# Substitutions in an antibody Fv against a DUF190 domain-containing protein

The starting design is an antibody Fv that sits against a mostly helical surface of its target, a DUF190 domain-containing protein. All structures and effects on binding described here are computed by a predictive model, not measured.

Target: MRVSLLVFRLPSGTPNAEVGKFVKKLYGQATSSWGGKYTYRRPGLLDGVPHRKLLRGVVIVQRKDLAKVLAFLGEWKALVEVREIRPTVEDLQFLEKEPSAHGGGW

Starting design: VH: EVQLVQSGAEVKKPGSSVKVSCKASGYTFRNYVISWVRQAPGQGLEWMGVIIIKYDVTNYAQKFQGRVTITADESTSTAYMELSSLRSEDTAVYYCARGGGPTGFNPLYWGQGTLVTVSS VL: NFMLTQPHSVSESPGKTVTISCTRSSGSITPDTVQWYQQRPGSAPTTVIYENSDRFSGVPDRFSGSIDSSSNSASLTISGLKTEDEADYYCQSRDFDTFSLVFGGGTKLTVL

The two are predicted to dock like this:
């Protein structure tokens, strides 16, 4: 399994509203209804991609999924650095899990 | 001026491979993607794959997965498309096309095309 | 996976206006952008419209592109038709889920 590390940020001066929209579309968001009695998760791009989030703006993915993530980041004009890495056992555990098919309610 | 100049026409036998070149000029080569698109005689355009040169990442159309290899040589500003196990239905004009940025796939500039004829 | 459907051919007289449709078969035509290419016989494609509605360098302002979300379609409109506009026209969009480009089947424009 070839593994890539992505380090990225939005350009300086990006409005906070756009930053919030980017974060939600990339990582997904939790939503609630009925005064917070129920929580739901709206899926982001990475919910359909095996990955490990190390930090905000620092993500590990398989090389085969790299083009999808890079294209998304490019649409938001993100500044991106990419490195191939030797994954840890823990990294592999995250990457071998099947991605969620939906954001699911409860 | 952005230019994409492709290698000349080729005649190939079934079962062989072809490698088409696309030499880029007039821009910083690594900062733009290159897609490969083919067109069979009298037919429409068919996307084959892309290389994101900045990161050395490729993505191929499922139809061509396992038969196509797209590469780039930054030292010569040249992209390549190699198609193996050729069949008569691979007879087509093959185009390289440059996108709008480092990861922008949508073609903006096109090469002149390379005719590949597969016949016995 | 989706298809982009175009009419096989359209024809119109010089000086008139023609609209070429491009309908997405499944999923929303937005937010991915639609581009349009012109291909004259024996020539490589050239970009006419990018980013839904922006004219590429050197393209006359009588060419315009638009999106209609309610019909899930894009349109290329050519006003003041000239005989030099006779060509094949292709729409194209991106399939974000598979990271592939999807071309419409093409439309042959005849100027009579």
């Amino acid at each position: 399994m070839r593994v890539s590390l992505l380090v990225f940020r939005l350009p300086s001066g990006t409005p906070n509203a756009e930053v919030g929209k980017f974060v939600k579309k990339l990582y997904g968001q939790a939503t609630s209804s009925w005064g917070g009695k129920y929580t739901y998760r709206r899926p982001g791009l990475l919910d359909g991609v095996p990955h490990r989030k190390l930090l905000r703006g620092v993500v590990i993915v398989q090389r085969k999924d790299l083009a999808k993530v890079l294209a998304f980041l490019g649409e938001w004009k993100a500044l991106v650095e990419v490195r191939e890495i030797r994954p840890t056992v823990e990294d592999l555990q995250f990457l071998e899990k099947e991605p969620s098919a939906h954001g699911g309610g409860w | 001026e952005v230019q994409l100049v492709q290698s000349g026409a080729e005649v190939k036998k079934p079962g062989s491979s072809v490698k088409v070149s696309c030499k880029a000029s007039g821009y910083t080569f690594r900062n733009y993607v290159i897609s490969w698109v083919r067109q069979a005689p009298g037919q429409g355009l068919e996307w084959m794959g892309v290389i994101i040169i900045k990161y050395d990442v490729t993505n191929y159309a499922q139809k061509f997965q396992g038969r196509v290899t797209i590469t780039a040589d930054e030292s010569t500003s040249t992209a390549y498309m190699e198609l193996s196990s050729l069949r008569s239905e691979d007879t087509a004009v093959y185009y390289c096309a440059r996108g709008g940025g480092p990861t922008g796939f949508n073609p903006l500039y096109w090469g002149q095309g390379t005719l590949v004829t597969v016949s016995s | 996976n989706f298809m982009l459907t175009q009419p096989h051919s359209v024809s119109e007289s010089p000086g008139k206006t023609v609209t070429i449709s491009c309908t997405r078969s499944s999923g929303s035509i937005t937010p991915d952008t639609v581009q349009w290419y012109q291909q004259r016989p024996g020539s490589a494609p050239t970009t006419v419209i990018y980013e839904n509605s922006d004219r590429f360098s050197g393209v006359p302002d009588r060419f315009s592109g638009s999106i209609d979300s309610s019909s899930n379609s894009a349109s290329l409109t050519i006003s003041g038709l000239k005989t030099e506009d006779e060509a094949d026209y292709y729409c194209q969009s991106r399939d974000f889920d598979t990271f592939s480009l999807v071309f419409g089947g093409g439309t042959k424009l005849t100027v009579l």

Residues are numbered sequentially along each chain. Antibody residues are marked VH or VL, and unmarked residues belong to the target.

In CDR-H2, VH I52, VH Y55 and VH V57 cover a nonpolar patch formed by L66, A67, L70 and V82, while VH D56 makes a backbone hydrogen bond to R63. VH T103, in CDR-H3, also rests on L70. In CDR-L3, VL F96 lies against L45 and F72, VL F99 lies along A67, K68 and A71, and VL R94 forms a salt bridge with E75. VL D32, in CDR-L1, sits near that same glutamate.

Each variant is made from and compared with the reference, meaning the best design so far.

## VH V57I/VL F96Y

VH V57, which touches L66 and A67, becomes isoleucine, and VL F96, against L45 and F72, becomes tyrosine. Predicted affinity is lower. The complex cannot be modelled reliably, and this pair alone does not show which substitution is responsible.

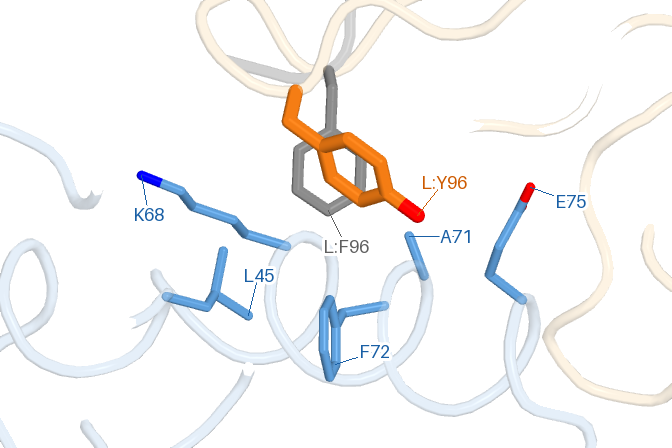
VL F96Y, with the old side chain in gray, the new one in orange, and target residues including L45 and F72 in blue. Only one of the repeated predictions is pictured each time, with dashes for its possible hydrogen bonds; only those that persist from model to model count as bonds in the text.

## VH Y55F

VH Y55 rests on L70 and V82 and hydrogen bonds to the backbone of V80. Phenylalanine keeps the ring without the hydroxyl. Computed binding goes down. No dependable structure emerges, but losing the bond to V80 is a plausible cause.

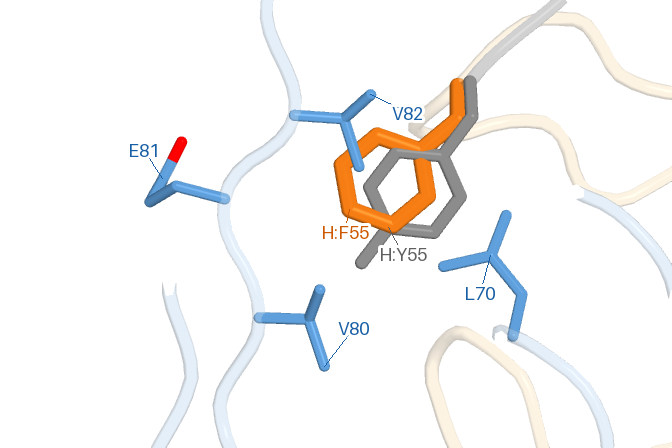
VH Y55F beside target L70, V80 and V82.

## VH V57I

This time VH V57, over L66 and A67, changes to isoleucine alone. The variant is predicted to bind worse, so the starting design remains the reference. Its placement on the target is uncertain, leaving no contacts to explain the drop.

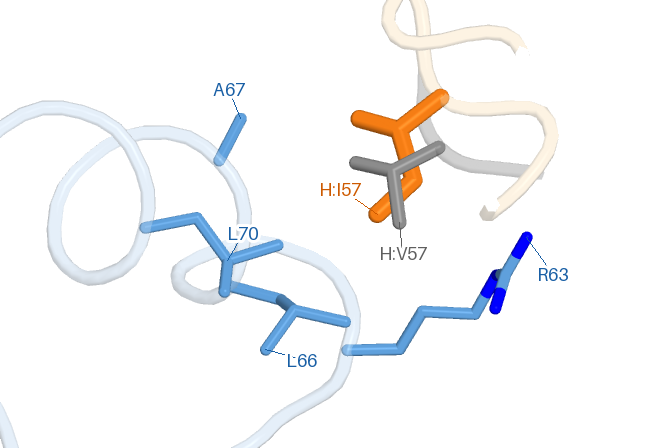
VH V57I near target L66 and A67.

## VL F99A

Alanine replaces the ring of VL F99, which lies along A67, K68 and A71. The substitution is expected to enhance affinity, and the variant becomes the reference.

VL A99 touches only K68, and VL F96 leaves L45. However, VH N59 now reaches A67, VH Y55 makes a backbone hydrogen bond to R63, and VH T103 bonds to the backbone of L70. The ring may have kept VH from settling against the helix: a side chain can touch plenty of surface and still hinder its neighbours.

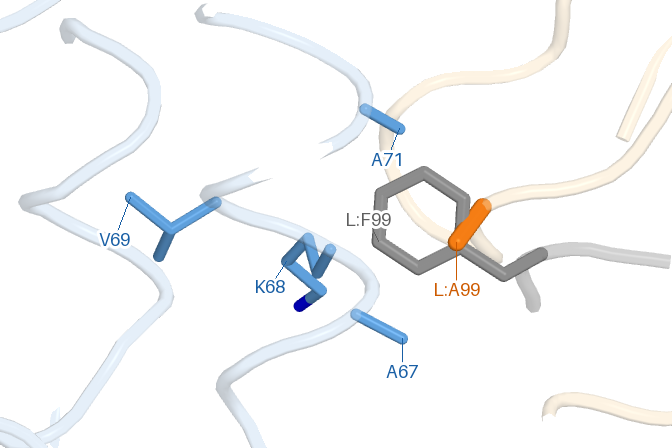
VL F99A against target A67, K68 and A71.

## VL A99I

VL A99, in contact with K68, grows to isoleucine. Computed binding falls, so alanine stays. The isoleucine reaches A71 and VL F96 regains L45, but VH N59 loses A67, VL F96 loses E75, and VL D97 gives up a backbone hydrogen bond to K68. As with phenylalanine, bulk here seems to cost contacts elsewhere.

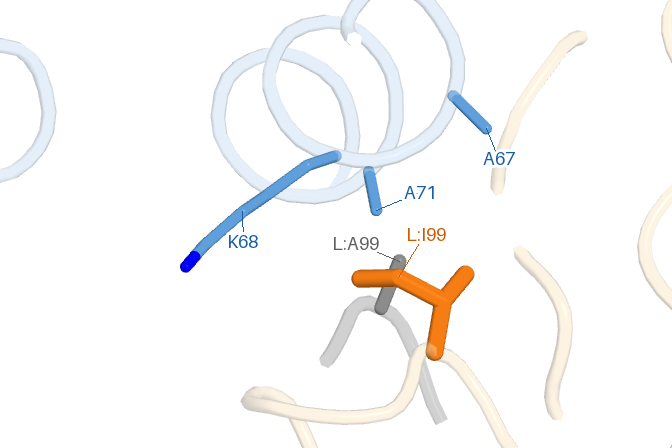
VL A99I beside target A67, K68 and A71.

## VH V57M

VH V57, still on L66 and A67, becomes the longer, more flexible methionine. Predicted affinity is far lower. With no trustworthy model of the complex, one can only suggest that this spot suits a compact, branched side chain.

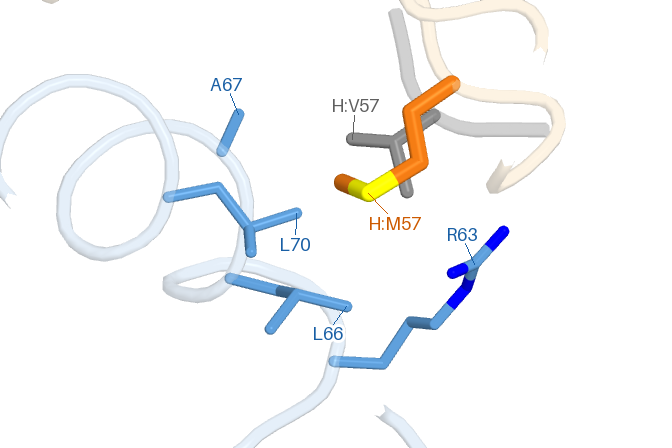
VH V57M near target R63, L66 and A67.

## VH V57I with VL F99A in place

Isoleucine again replaces the valine covering L66 and A67, now in the reference carrying VL F99A. Computed binding is essentially unchanged, and valine is kept. VH I57 touches the same residues, and VL T33 gains contact with E75. A substitution that was unfavorable in the starting design is tolerated here, so its effect appears to depend on the surrounding interface.

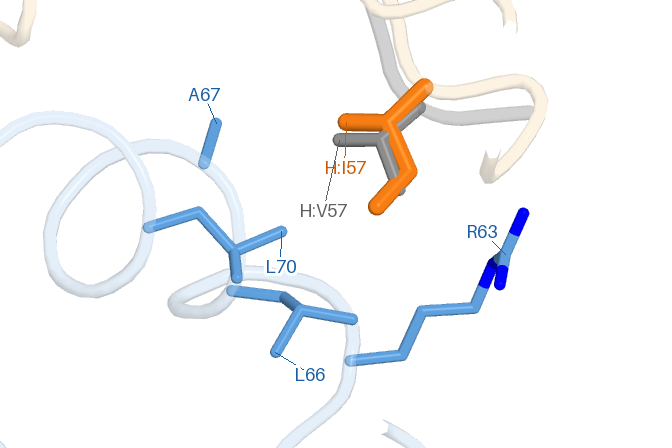
VH V57I with target L66, A67 and L70.

## VH Y55A

Alanine removes both the ring of VH Y55, which covers L70 and V82, and its hydroxyl near V80. This is expected to reduce affinity.

VH A55 retains only V82, and the hydrogen bonds to V80 and R63 disappear. Other contacts shift, including a new salt bridge from VH K54 to E81, but apparently do not compensate. Both replacements tried here lack the hydroxyl, which suggests that it matters.

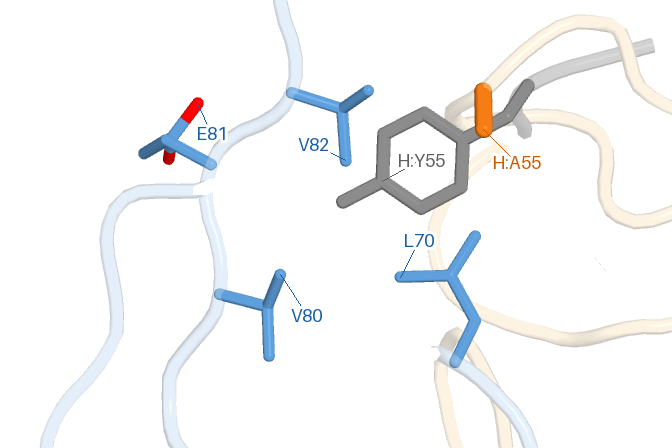
VH Y55A facing target L70, V80, E81 and V82.

## VH T103P

VH T103 leans on L70 and hydrogen bonds to its backbone. With proline in its place, computed binding drops sharply. The binding geometry is unresolved, though proline cannot donate a hydrogen bond and may also distort CDR-H3.

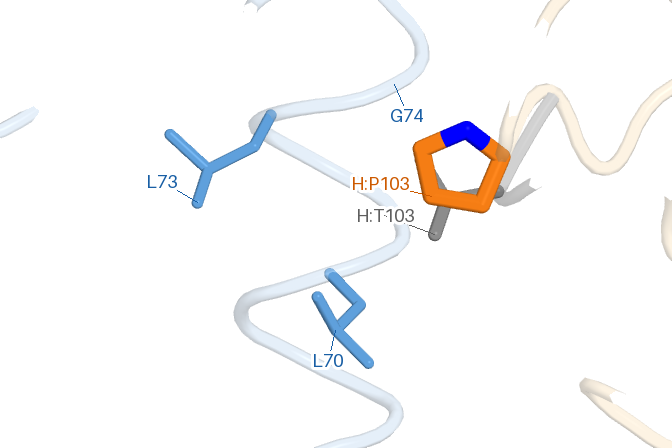
VH T103P near target L70, L73 and G74.

## VH T103D

The same threonine on L70 becomes aspartate. This variant is predicted to bind much worse, again without a reliable structure. A carboxylate is costly to remove from water and cannot donate a hydrogen bond to a backbone carbonyl, which probably makes it a poor match here.

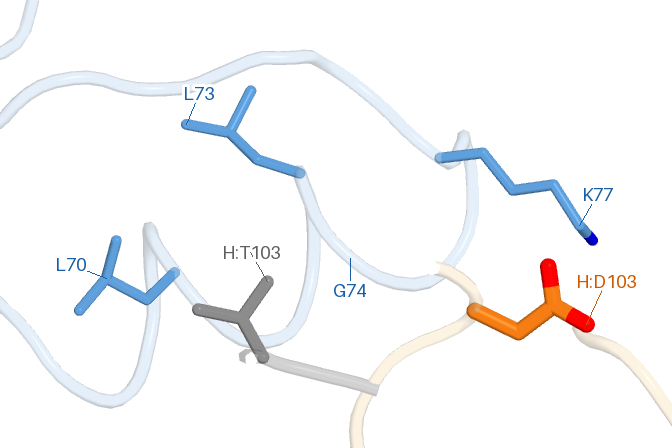
VH T103D, laid onto the reference's pose, near target L70, G74 and K77.

## VH I52R/VH F105A

VH I52, on A67 and L70, becomes arginine, while VH F105, on A71, becomes alanine. The pair is expected to reduce affinity.

VH R52 lies against L70 and A71, but VH A105 has no lasting contact. VH T103 also loses its hold on L70, and VH N59 leaves A67. Either a charge on nonpolar surface or the missing ring could be responsible.

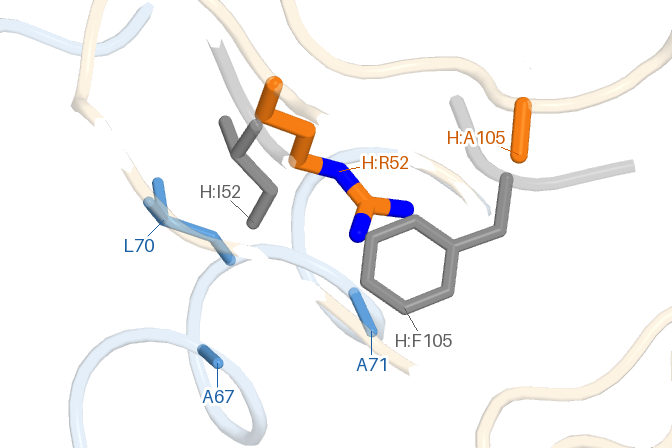
VH I52R/VH F105A around target A67, L70 and A71.

## VL D32A

VL D32 holds its negative charge close to that of E75, and alanine removes it. Predicted affinity is higher, and VL D32A joins VL F99A in the reference.

The alanine only grazes E75, but VH N106 now hydrogen bonds to that glutamate, VL T33 settles against it, and VL P31 reaches target W106. Relieving the repulsion probably lets these neighbours close in.

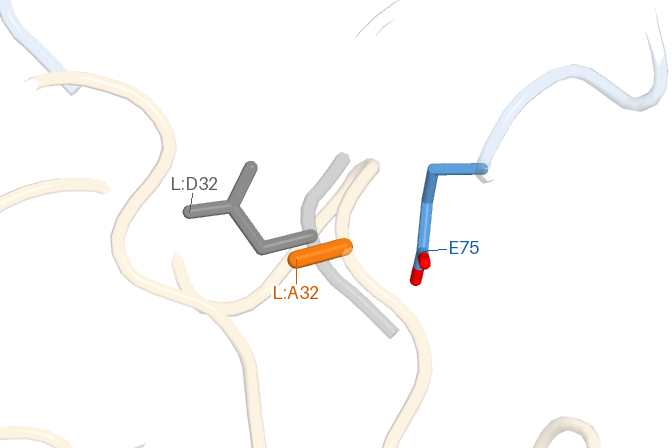
VL D32A next to target E75.

## VL T33S/VL F96L

VL T33, which touches and hydrogen bonds to E75, becomes serine. VL F96, now against F72, E75 and W106, becomes leucine. Computed binding goes down.

Serine keeps the hydrogen bonds but loses the packing, and leucine only brushes L45 and F72. Although VL R94 gains contact with A71, the smaller side chains likely leave a looser fit. Their separate effects are unknown.

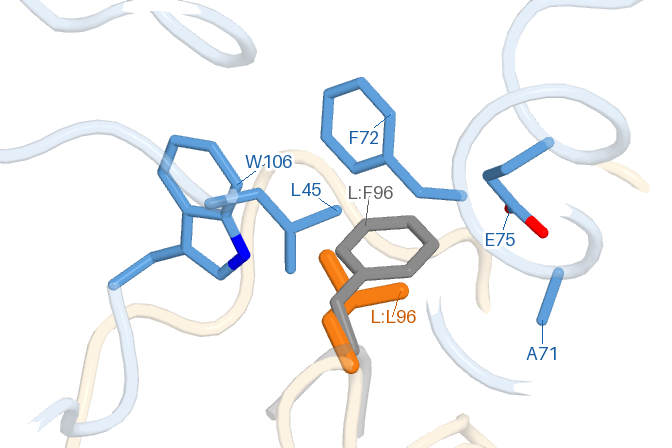
VL F96L among target L45, F72, E75 and W106.

## VH T103V/VL R94Y

Valine replaces VH T103 on L70, and tyrosine replaces VL R94, the salt-bridge partner of E75. The variant is predicted to bind worse.

VH V103 touches L70 and G74, and VL Y94 rests on A71. The salt bridge is gone, as is the packing of VL T33 on E75. The missing threonine hydroxyl or the changes around E75 could each contribute.

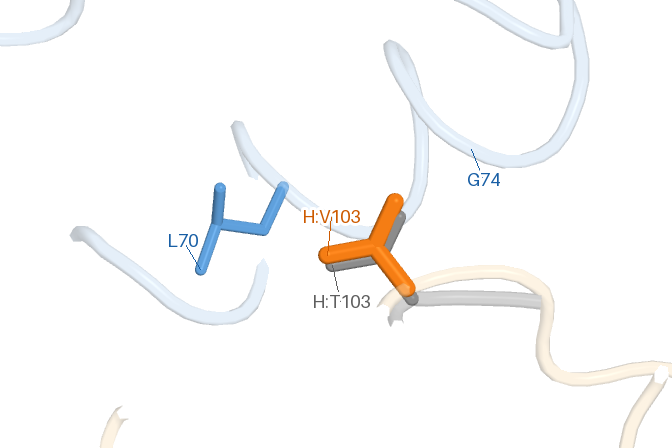
VH T103V beside target L70 and G74.

## VL E51I

VL E51, in CDR-L2, forms a salt bridge with K77 on a target loop. Changing it to isoleucine lowers predicted affinity. The new side chain scarcely reaches K77, so the lost charge pair is the likely cause.

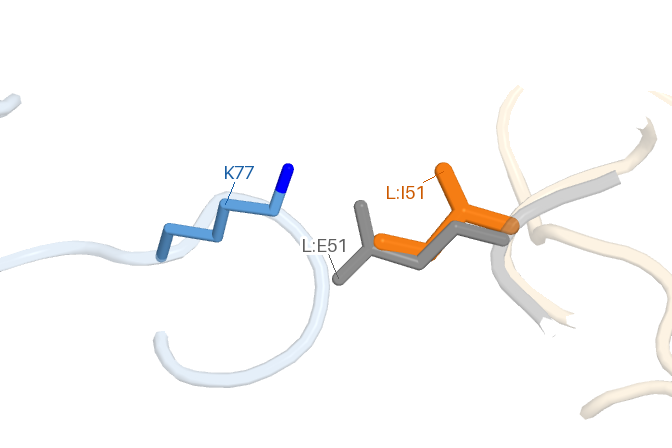
VL E51I near target K77.

## VL P31D/VL R94L

VL P31, against W76 and W106, becomes aspartate, and VL R94, paired with E75, becomes leucine. Computed binding rises greatly, and both substitutions enter the reference.

VL D31 forms a salt bridge with K25, VL L94 sits on A71, and VL A99 reaches A67. VH Y55 loses L70, and VL F96 loses W106. The new charge pair and nonpolar contact may together outweigh the lost bridge to E75, but neither substitution is tested alone.

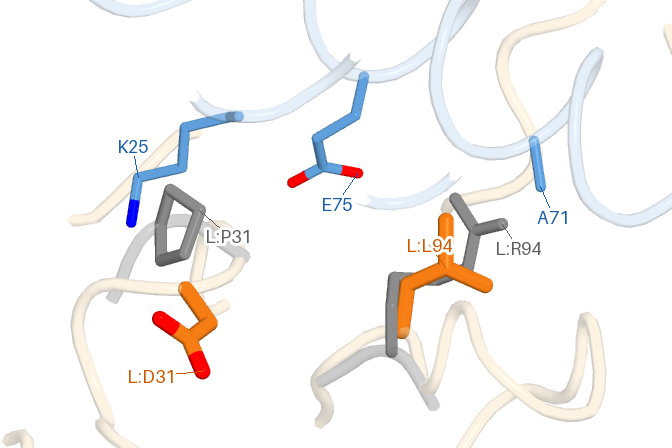
VL P31D/VL R94L near target K25, A71 and E75, with the old binder laid onto the new pose.

## The design with VL P31D/D32A/R94L/F99A

This last variant is the best overall, with far higher predicted affinity than the starting design and an unchanged VH.

Final design: VH: EVQLVQSGAEVKKPGSSVKVSCKASGYTFRNYVISWVRQAPGQGLEWMGVIIIKYDVTNYAQKFQGRVTITADESTSTAYMELSSLRSEDTAVYYCARGGGPTGFNPLYWGQGTLVTVSS VL: NFMLTQPHSVSESPGKTVTISCTRSSGSITDATVQWYQQRPGSAPTTVIYENSDRFSGVPDRFSGSIDSSSNSASLTISGLKTEDEADYYCQSLDFDTASLVFGGGTKLTVL

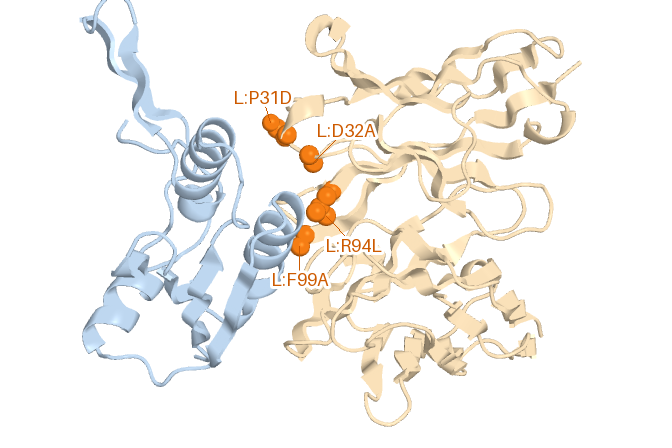
The whole final complex, with the target in pale blue, the Fv in pale orange and the substituted side chains as orange spheres.

## What this target wants from a binder

Along the helix bearing L66, A67, L70, A71 and F72, the predictions favor nonpolar side chains of fitting size. Valine suits VH 57, where isoleucine is at best neutral, and a small residue suits VL 99. The best design also has isoleucine at VH 52, leucine at VL 94 and phenylalanine at VH 105 and VL 96, though these positions are varied only in pairs.

Around that core, the predictions favor hydroxyls that can reach the target backbone: tyrosine at VH 55 and threonine at VH 103. Acidic residues at VL 51 and, less certainly, VL 31 complement K77 and K25. E75 is held by neutral hydrogen-bonding partners, VL T33 and VH N106, and need not have a salt bridge.

The predictions argue against a negative charge at VL 32, bulk at VL 99, methionine at VH 57, and proline or aspartate at VH 103.